Binding this site on a bacterial polymerase nucleotidyl transferase domain-containing protein means dealing with oily and charged surface side by side. The target's aromatic Phe94, Trp105 and Phe108 share the site with its acidic Glu82, Glu97, Asp98, Asp101 and Glu104, and burying a charge without a partner is costly. The binder is a 90-residue miniprotein that faces the site with its strands and loops.

Target sequence: MSLPEAEILFRFGSANRRRRRLALRLRRWIVLGRKIGATRLLVDGSFVTAKAEPHDVDTVILLPQDFSRQLEQKHAPALELEKMLTNRRPEEIFAAEDDTDWEEWVMFFSQTREIDRRRKGLVEVRL

Starting binder: QRFPFDFFEFRAIIRSFPRSDRLDRSVNSLVSELRSLIDSDEPFRVQLAYDRDRGRMFGSLATTNRSRRYRINVEVDENGNVDVEVEELQ

Predicted structure:
């Protein structure tokens, strides 16, 4: 399902301090995604469920085809996103390099949802 | 340390799966393969997600110029058998 950013942040980002902190992280990724021209952004995991205390906000972003060129040209939002993507700490943002890679990431997170009878959240952000 | 894979964090993730001697061997094989790529002069990105409930790990490794890309799949079945797959991508 695809939702506008404001609805996602209202529904999932406001109930408590933990969710508000995760919402700030997600908003940063949405802003960067828009600045680089990303076309797809998926939010998954306990953040988009009814769980009271999610540990993280799992996100997959489909990189634009010219992302490498943006890095070579030192485009600041691209450099910032690349730094987050290469950080080995659990920032929980993942990059899909092309459409095929995107579909494999979506399949991975969709299969996780199928095990859970209550369906784990899987929400696309309207960019 | 922008690009080195954090093997302690990776091992902690793997240790949350059901244990078996095959899991330990499969993790060591994966670590050895990634260490070969790490010894390269090229920087690279490693991305790993895991599903503890299903005993699966999914991810990718890519050099910064994207000349070498790999898909990583780890599955552990209900008998504790570990299937590790590292596949080079186009």
């Amino acid at each position: 399902m695809s939702l506008p950013e404001a609805e996602i942040l209202f529904r999932f980002g406001s109930a408590n301090r933990r969710r508000r902190r995760l919402a700030l992280r997600l908003r940063r990724w949405i802003v960067l995604g828009r600045k680089i021209g990303a076309t797809r952004l998926l939010v998954d995991g306990s953040f988009v469920t009814a769980k009271a205390e999610p540990h993280d906000v799992d996100t997959v972003i489909l990189l634009p085809q010219d992302f490498s060129r943006q890095l070579e040209q030192k485009h600041a939002p691209a450099l910032e996103l690349e730094k987050m993507l290469t950080n080995r700490r659990p920032e929980e943002i993942f990059a899909a390099e092309d459409d095929t890679d995107w579909e494999e990431w979506v399949m991975f997170f969709s299969q996780t949802r199928e095990i859970d009878r209550r369906r784990k959240g899987l929400v696309e952000v309207r960019l | 340390q922008r690009f080195p894979f954090d093997f302690f964090e990776f091992r902690a993730i793997i240790r949350s799966f059901p244990r078996s001697d095959r899991l330990d061997r499969s993790v060591n094989s994966l670590v050895s393969e990634l260490r070969s790529l790490i010894d390269s002069d090229e920087p690279f990105r490693v991305q790993l997600a895991y599903d503890r409930d299903r005993g699966r790990m999914f991810g990718s490794l890519a050099t910064t110029n994207r000349s070498r890309r790999y898909r990583i799949n780890v599955e552990v079945d209900e008998n504790g058998n570990v299937d590790v797959e590292v596949e080079e991508l186009q």

All structures and outcomes here are computed predictions, with no laboratory measurement behind them. Every mutation is in the binder, and each variant is compared with the parent sequence, the best design up to that point.

## Variant 1: positions 45, 56 and 71

The mutations are arginine 45 to isoleucine, arginine 56 to leucine and arginine 71 to lysine. On the target, Arg45 pairs with Glu82 and Glu97 and lies against Leu85, Arg56 rests on Phe108 and hydrogen-bonds to Gln111, and Arg71 pairs with Asp101 and Glu104.

When these are introduced, the predicted complex is weaker, with no reliable binding geometry. Lost charge pairing may contribute, but no single mutation can be blamed.

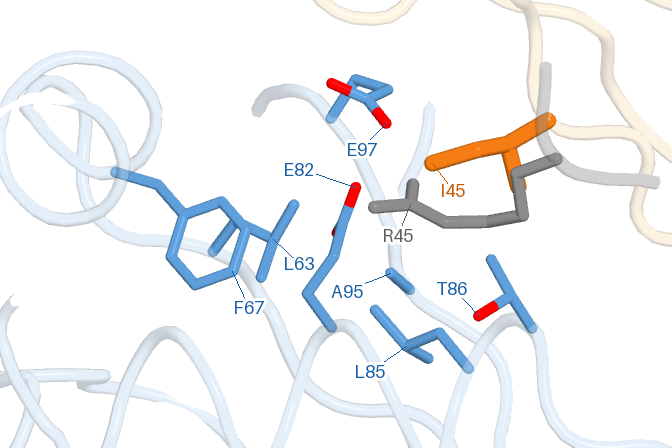
Arginine 45 to isoleucine, with the old side chain gray, the new one orange, and target residues including Glu82, Leu85 and Glu97 blue. These views use one predicted model apiece and draw its polar contacts as dashes; the discussion ignores those that don't recur across predictions.

## Variant 2: position 54

Arginine 54 to valine changes a loop residue that hydrogen-bonds to the backbone of target Gln111 and touches Ile115.

Predicted binding suffers, and the binder's placement becomes uncertain. Valine's short side chain cannot donate a hydrogen bond, so this loop probably loses an anchor.

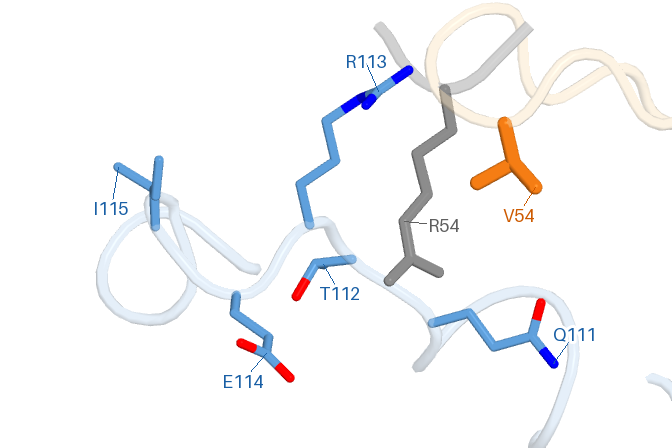
Arginine 54 to valine, with target Gln111 through Ile115.

## Variant 3: positions 49, 58 and 66

This variant combines alanine 49 to glutamine, phenylalanine 58 to leucine and arginine 66 to valine. Ala49 sits against target Phe94, Trp105, Phe108 and Phe109, and Phe58 against Glu104, Trp105 and Phe108. Arg66 pairs with target Glu97 and hydrogen-bonds to Ser68.

Predicted affinity is far lower than the parent's, and no dependable pose emerges. Glutamine may crowd the aromatic patch, leucine covers less of it and valine cannot form a salt bridge, but these effects are not separable here.

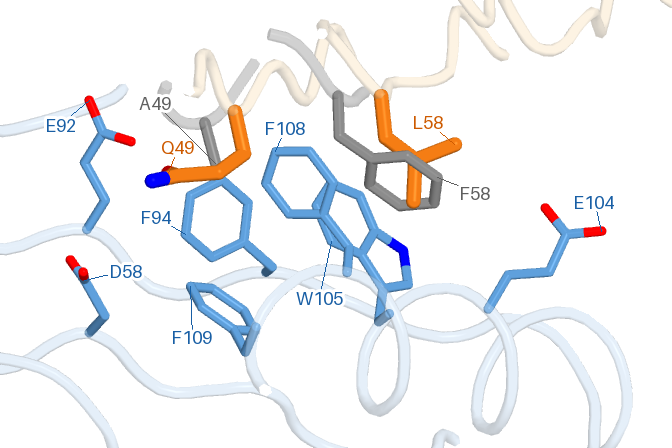
Alanine 49 to glutamine and phenylalanine 58 to leucine, with target Phe94, Trp105, Phe108 and Phe109.

## Variant 4: position 46

Valine 46 to leucine alters a first-strand residue with no steady target contact.

Following this mutation, the modelled complex shows improved binding, and Leu46 is carried forward. It makes no steady contact either. Strand side chains alternate faces, so leucine may pack within the binder and steady its neighbors Arg45 and Gln47.

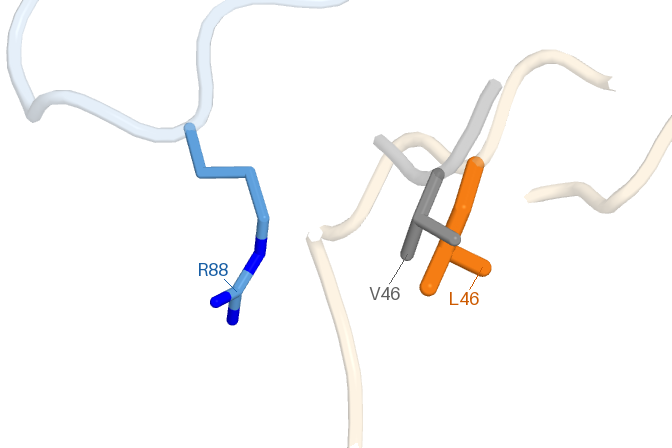
Valine 46 to leucine, with target Arg88.

## Variant 5: position 63

Threonine 63 to serine removes a methyl group from a second-strand residue that does not regularly touch the target.

The mutation makes the binder stickier in the prediction and joins the parent sequence. Ser63 stays off the target, but binder Arg66 gains contact with target Phe67 and a salt bridge to Glu82. The smaller residue may let the adjoining loop settle differently.

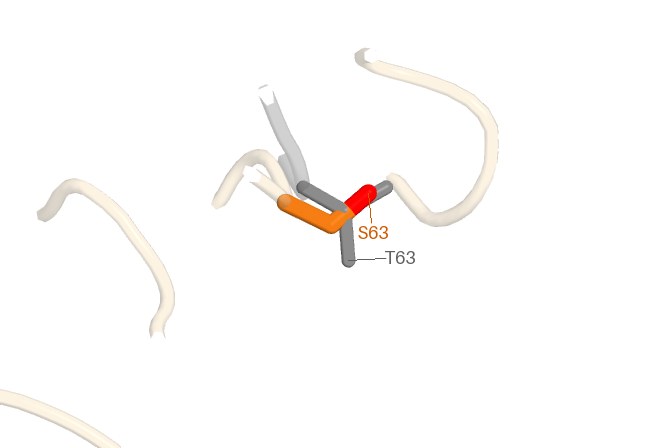
Threonine 63 to serine, with no target residue close enough to draw.

## Variant 6: positions 6, 50 and 58

The mutations are aspartate 6 to glutamate, tyrosine 50 to arginine and phenylalanine 58 to leucine. Asp6 has no steady target contact, Tyr50 grazes target Phe108, and Phe58 lies on Glu104, Trp105 and Phe108.

Following these changes, predicted binding is greatly reduced. Glu6 brushes target Arg88, while Arg50 and Leu58 keep their predecessors' partners. Binder Ala49 gains contact with target Trp105, but the salt bridges from binder Arg66 to Glu82 and Arg71 to Asp101 disappear. The interface may be seated less well, though the responsible mutation is unclear.

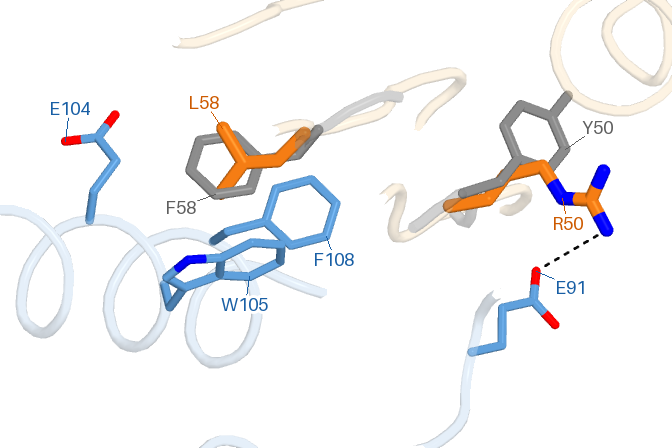
Phenylalanine 58 to leucine and tyrosine 50 to arginine, with target Glu104, Trp105 and Phe108.

## Variant 7: position 71

Arginine 71 to alanine truncates the third-strand side chain that pairs with target Asp101 and Glu104.

When it is introduced, the computed complex is much weaker. Ala71 has no steady target contact, although binder Ala49 gains one with Trp105. The likely cost is leaving these acidic residues without their positive partner.

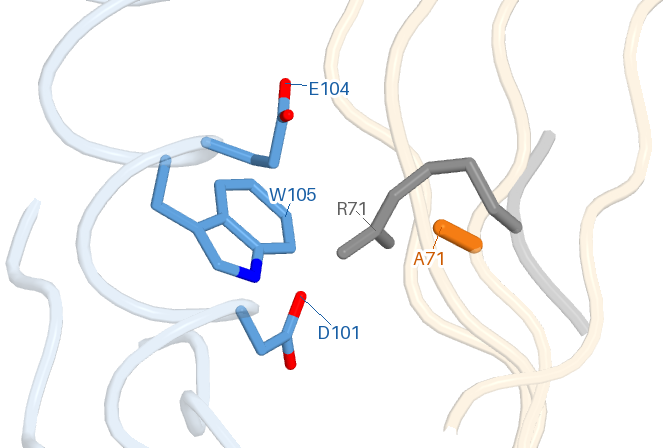
Arginine 71 to alanine, with target Asp101, Glu104 and Trp105.

## Variant 8: position 64

Threonine 64 to aspartate changes a loop residue with no lasting target contact.

Binding is predicted to suffer. Asp64 just reaches target Glu82, so repulsion between like charges is a plausible cause.

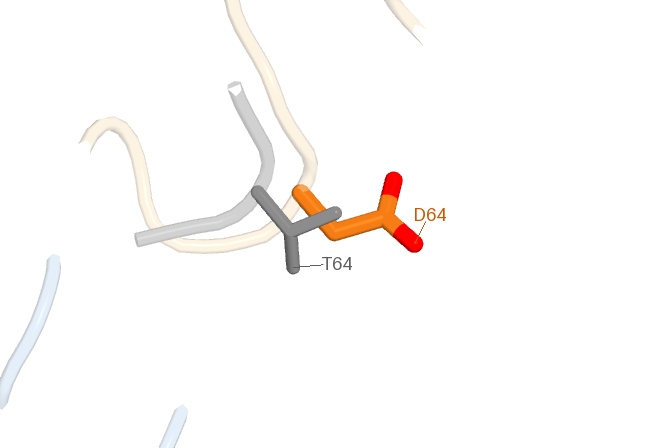
Threonine 64 to aspartate, with no target residue near enough to show.

## Variant 9: position 51

Aspartate 51 to valine replaces a first-strand residue that rests against target Phe108.

Expected affinity is far below the parent's. Val51 still touches Phe108, so the contacts do not explain the drop. The carboxylate may support the binder's neighboring loop or favor nearby positive residues such as target Arg113.

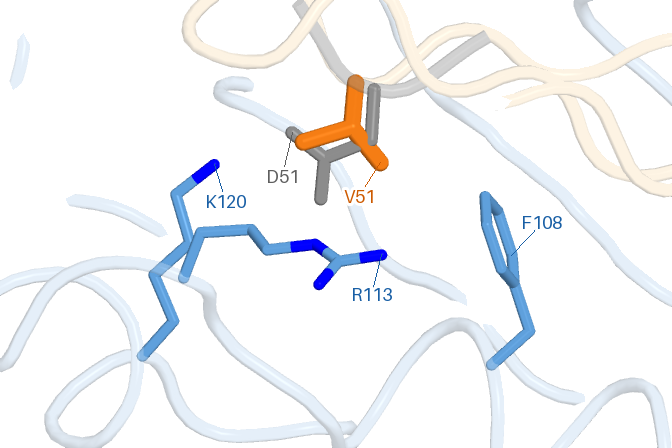
Aspartate 51 to valine, with target Phe108, Arg113 and Lys120.

## Variant 10: positions 56, 62 and 65

This variant combines arginine 56 to valine, alanine 62 to valine and asparagine 65 to aspartate. Arg56 lies on target Phe108 and hydrogen-bonds to Gln111, while Ala62 and Asn65 only skim target Glu97 and Ser68, respectively.

With these mutations the modelled complex shows improved binding, and all three enter the parent sequence. Val56 keeps the Phe108 contact without the hydrogen bond, Val62 packs against Glu97, and Asp65 still skims Ser68. Binder Arg66 gives up its bridge to target Glu82. Valine suits strands and may improve packing, but the gain belongs to the set.

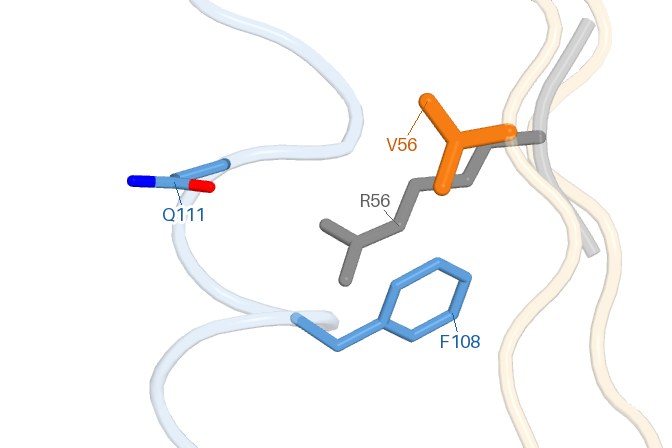
Arginine 56 to valine, with target Phe108 and Gln111.

## Variant 11: positions 26, 58 and 64

The mutations are serine 26 to threonine, phenylalanine 58 to leucine and threonine 64 to leucine. Only Phe58 steadily contacts the target, at Glu104, Trp105 and Phe108.

Together they leave the binder far less sticky in the prediction, and its pose shifts. Thr26 stays off the target, Leu58 loses Glu104, and Leu64 makes a backbone hydrogen bond with target Ser68. Binder Ala49 gains target Trp105 and Phe109, and binder Arg66 bonds to the backbone of Pro64, but binder Arg71 loses its bridge to Asp101. The new contacts apparently do not compensate, and no mutation is isolated.

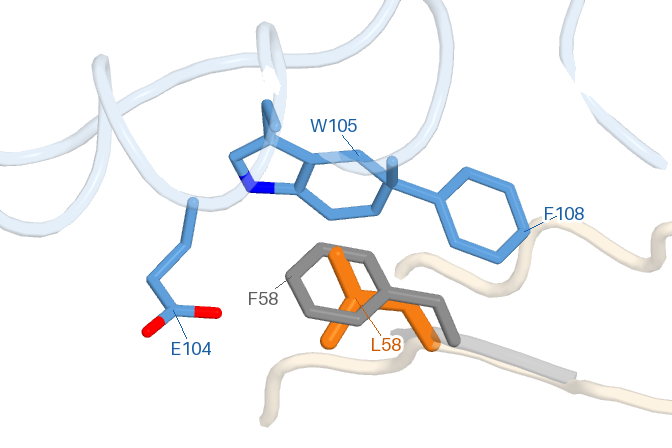
Phenylalanine 58 to leucine, with target Glu104, Trp105 and Phe108.

## Variant 12: position 66

Arginine 66 to glutamate reverses the charge of a loop residue that leans on target Phe67 and pairs with Glu97.

Following the reversal, predicted binding is sharply reduced, and the binder has no trustworthy placement. Attraction to target Glu97 probably turns into repulsion.

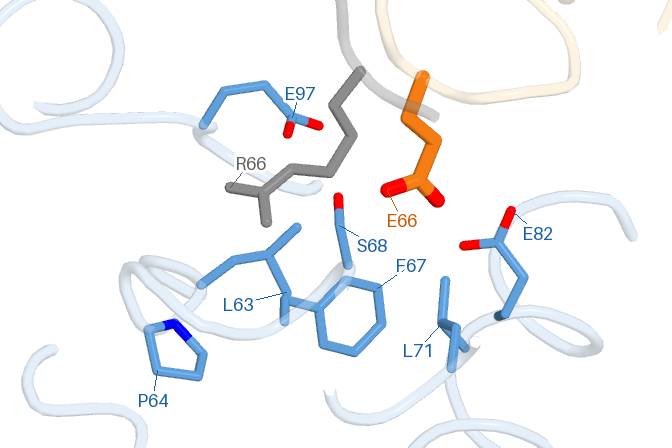
Arginine 66 to glutamate, laid onto the parent's pose, with target Phe67, Glu82 and Glu97.

## Variant 13: position 35

Arginine 35 to serine changes a second-helix residue with no steady target contact.

When it is introduced, the predicted complex is about as tight as before, and the parent stays. Ser35 also sits off the interface, which probably explains the tolerance. Binder Arg45 loses contact with target Thr86 at no evident cost.

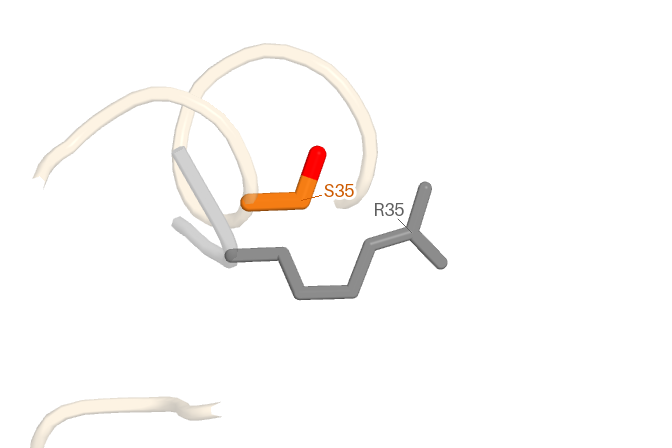
Arginine 35 to serine, with no target residue within drawing range.

## Variant 14: position 58

Phenylalanine 58 to leucine, this time alone, replaces the ring lying on target Glu104, Trp105 and Phe108.

Computed binding suffers. Leu58 keeps the same partners and binder Ala49 gains target Phe109, but binder Arg71 now touches Glu104 without forming a salt bridge. The flat ring probably fits the aromatic patch better and helps align Arg71. This penalty may account for part of the larger losses in variants 3, 6 and 11.

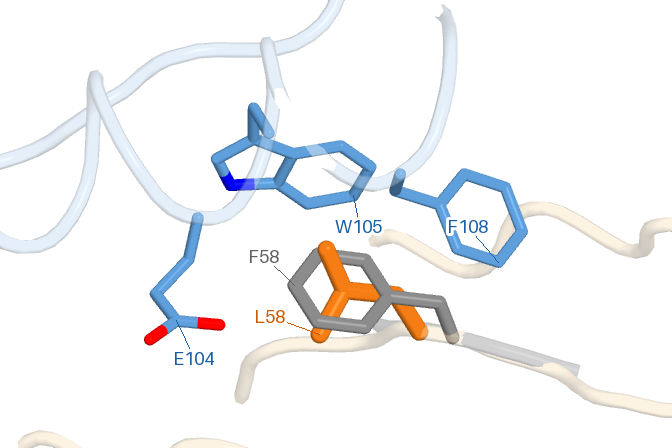
Phenylalanine 58 to leucine on its own, with target Glu104, Trp105 and Phe108.

## Variant 15: position 41

Aspartate 41 to arginine reverses a charge in a loop, at a position with no regular target contact.

Predicted affinity is similar to the parent's, so the mutation is not kept. Arg41 finds no partner either, suggesting that added positive charge does little away from the target's acidic residues.

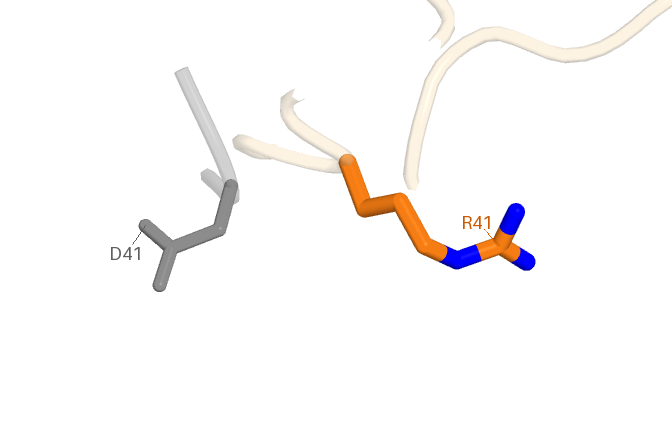
Aspartate 41 to arginine, with no target residue close enough to appear.

## Variant 16: position 47

Glutamine 47 to tryptophan replaces a first-strand residue that fits against target Phe94, Ala95 and Trp105 and hydrogen-bonds to the Ala95 backbone.

Following this mutation, the modelled complex shows severely impaired binding. Trp47 touches the same residues but loses the hydrogen bond. Its bulky ring probably covers a backbone polar group without satisfying it, and may crowd the site.

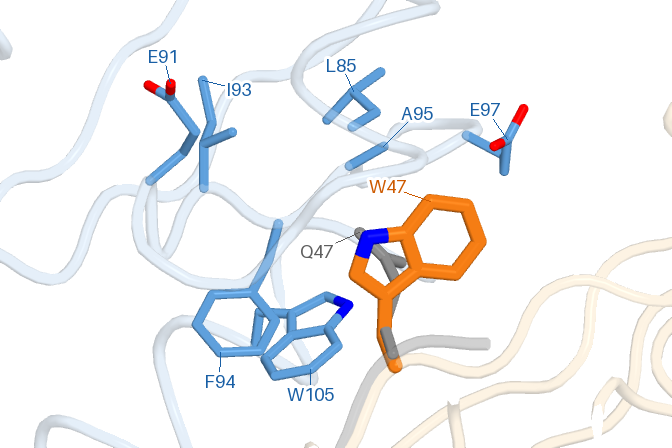
Glutamine 47 to tryptophan, with target Phe94, Ala95 and Trp105.

## Variant 17: position 64

Threonine 64 to leucine, now alone, changes a loop residue lacking steady target contact.

The binder is predicted to be about as sticky as before, and the parent stays. Leu64 makes no steady contact. This tolerance suggests that aspartate's charge is the trouble in variant 8, and that leucine 64 alone does not explain variant 11.

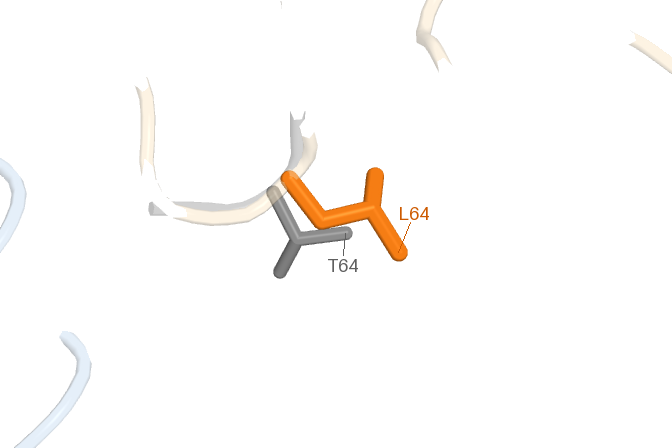
Threonine 64 to leucine, with no target residue close enough to draw.

## The final design

The best design is variant 10, which carries valine 46 to leucine, threonine 63 to serine, arginine 56 to valine, alanine 62 to valine and asparagine 65 to aspartate. It is predicted to bind far better than the starting binder, with a confidently modelled interface.

Final binder: QRFPFDFFEFRAIIRSFPRSDRLDRSVNSLVSELRSLIDSDEPFRLQLAYDRDRGVMFGSLVSTDRSRRYRINVEVDENGNVDVEVEELQ

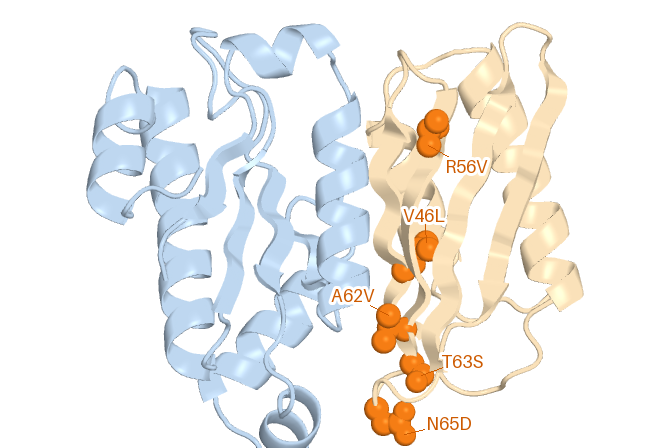
The whole final complex, with the target pale blue, the binder pale orange and the side chains that differ from the start as orange spheres.

## What the predictions favor

Against the target's aromatic patch, the predictions favor an aromatic ring at binder position 58 and a glutamine at 47 that can hydrogen-bond to the target's Ala95 backbone. Small Ala49 and compact Val56 also cover this patch, though neither position is tested alone.

Around it, they favor long, positive side chains: binder Arg71 for target Asp101 and Glu104, Arg66 for Glu97, and Arg54 for the backbone at Phe108 and Gln111. Binder Arg45 and Arg69 also form salt bridges, with their individual value untested. Binder Asp51 is worth keeping, and Leu46 and Ser63 appear to help indirectly.

The predictions disfavor negative charge at binder positions 64 and 66, shortening Arg54 or Arg71, leucine at 58, and trading polar Gln47 or Asp51 for hydrophobic residues merely because target aromatics are nearby.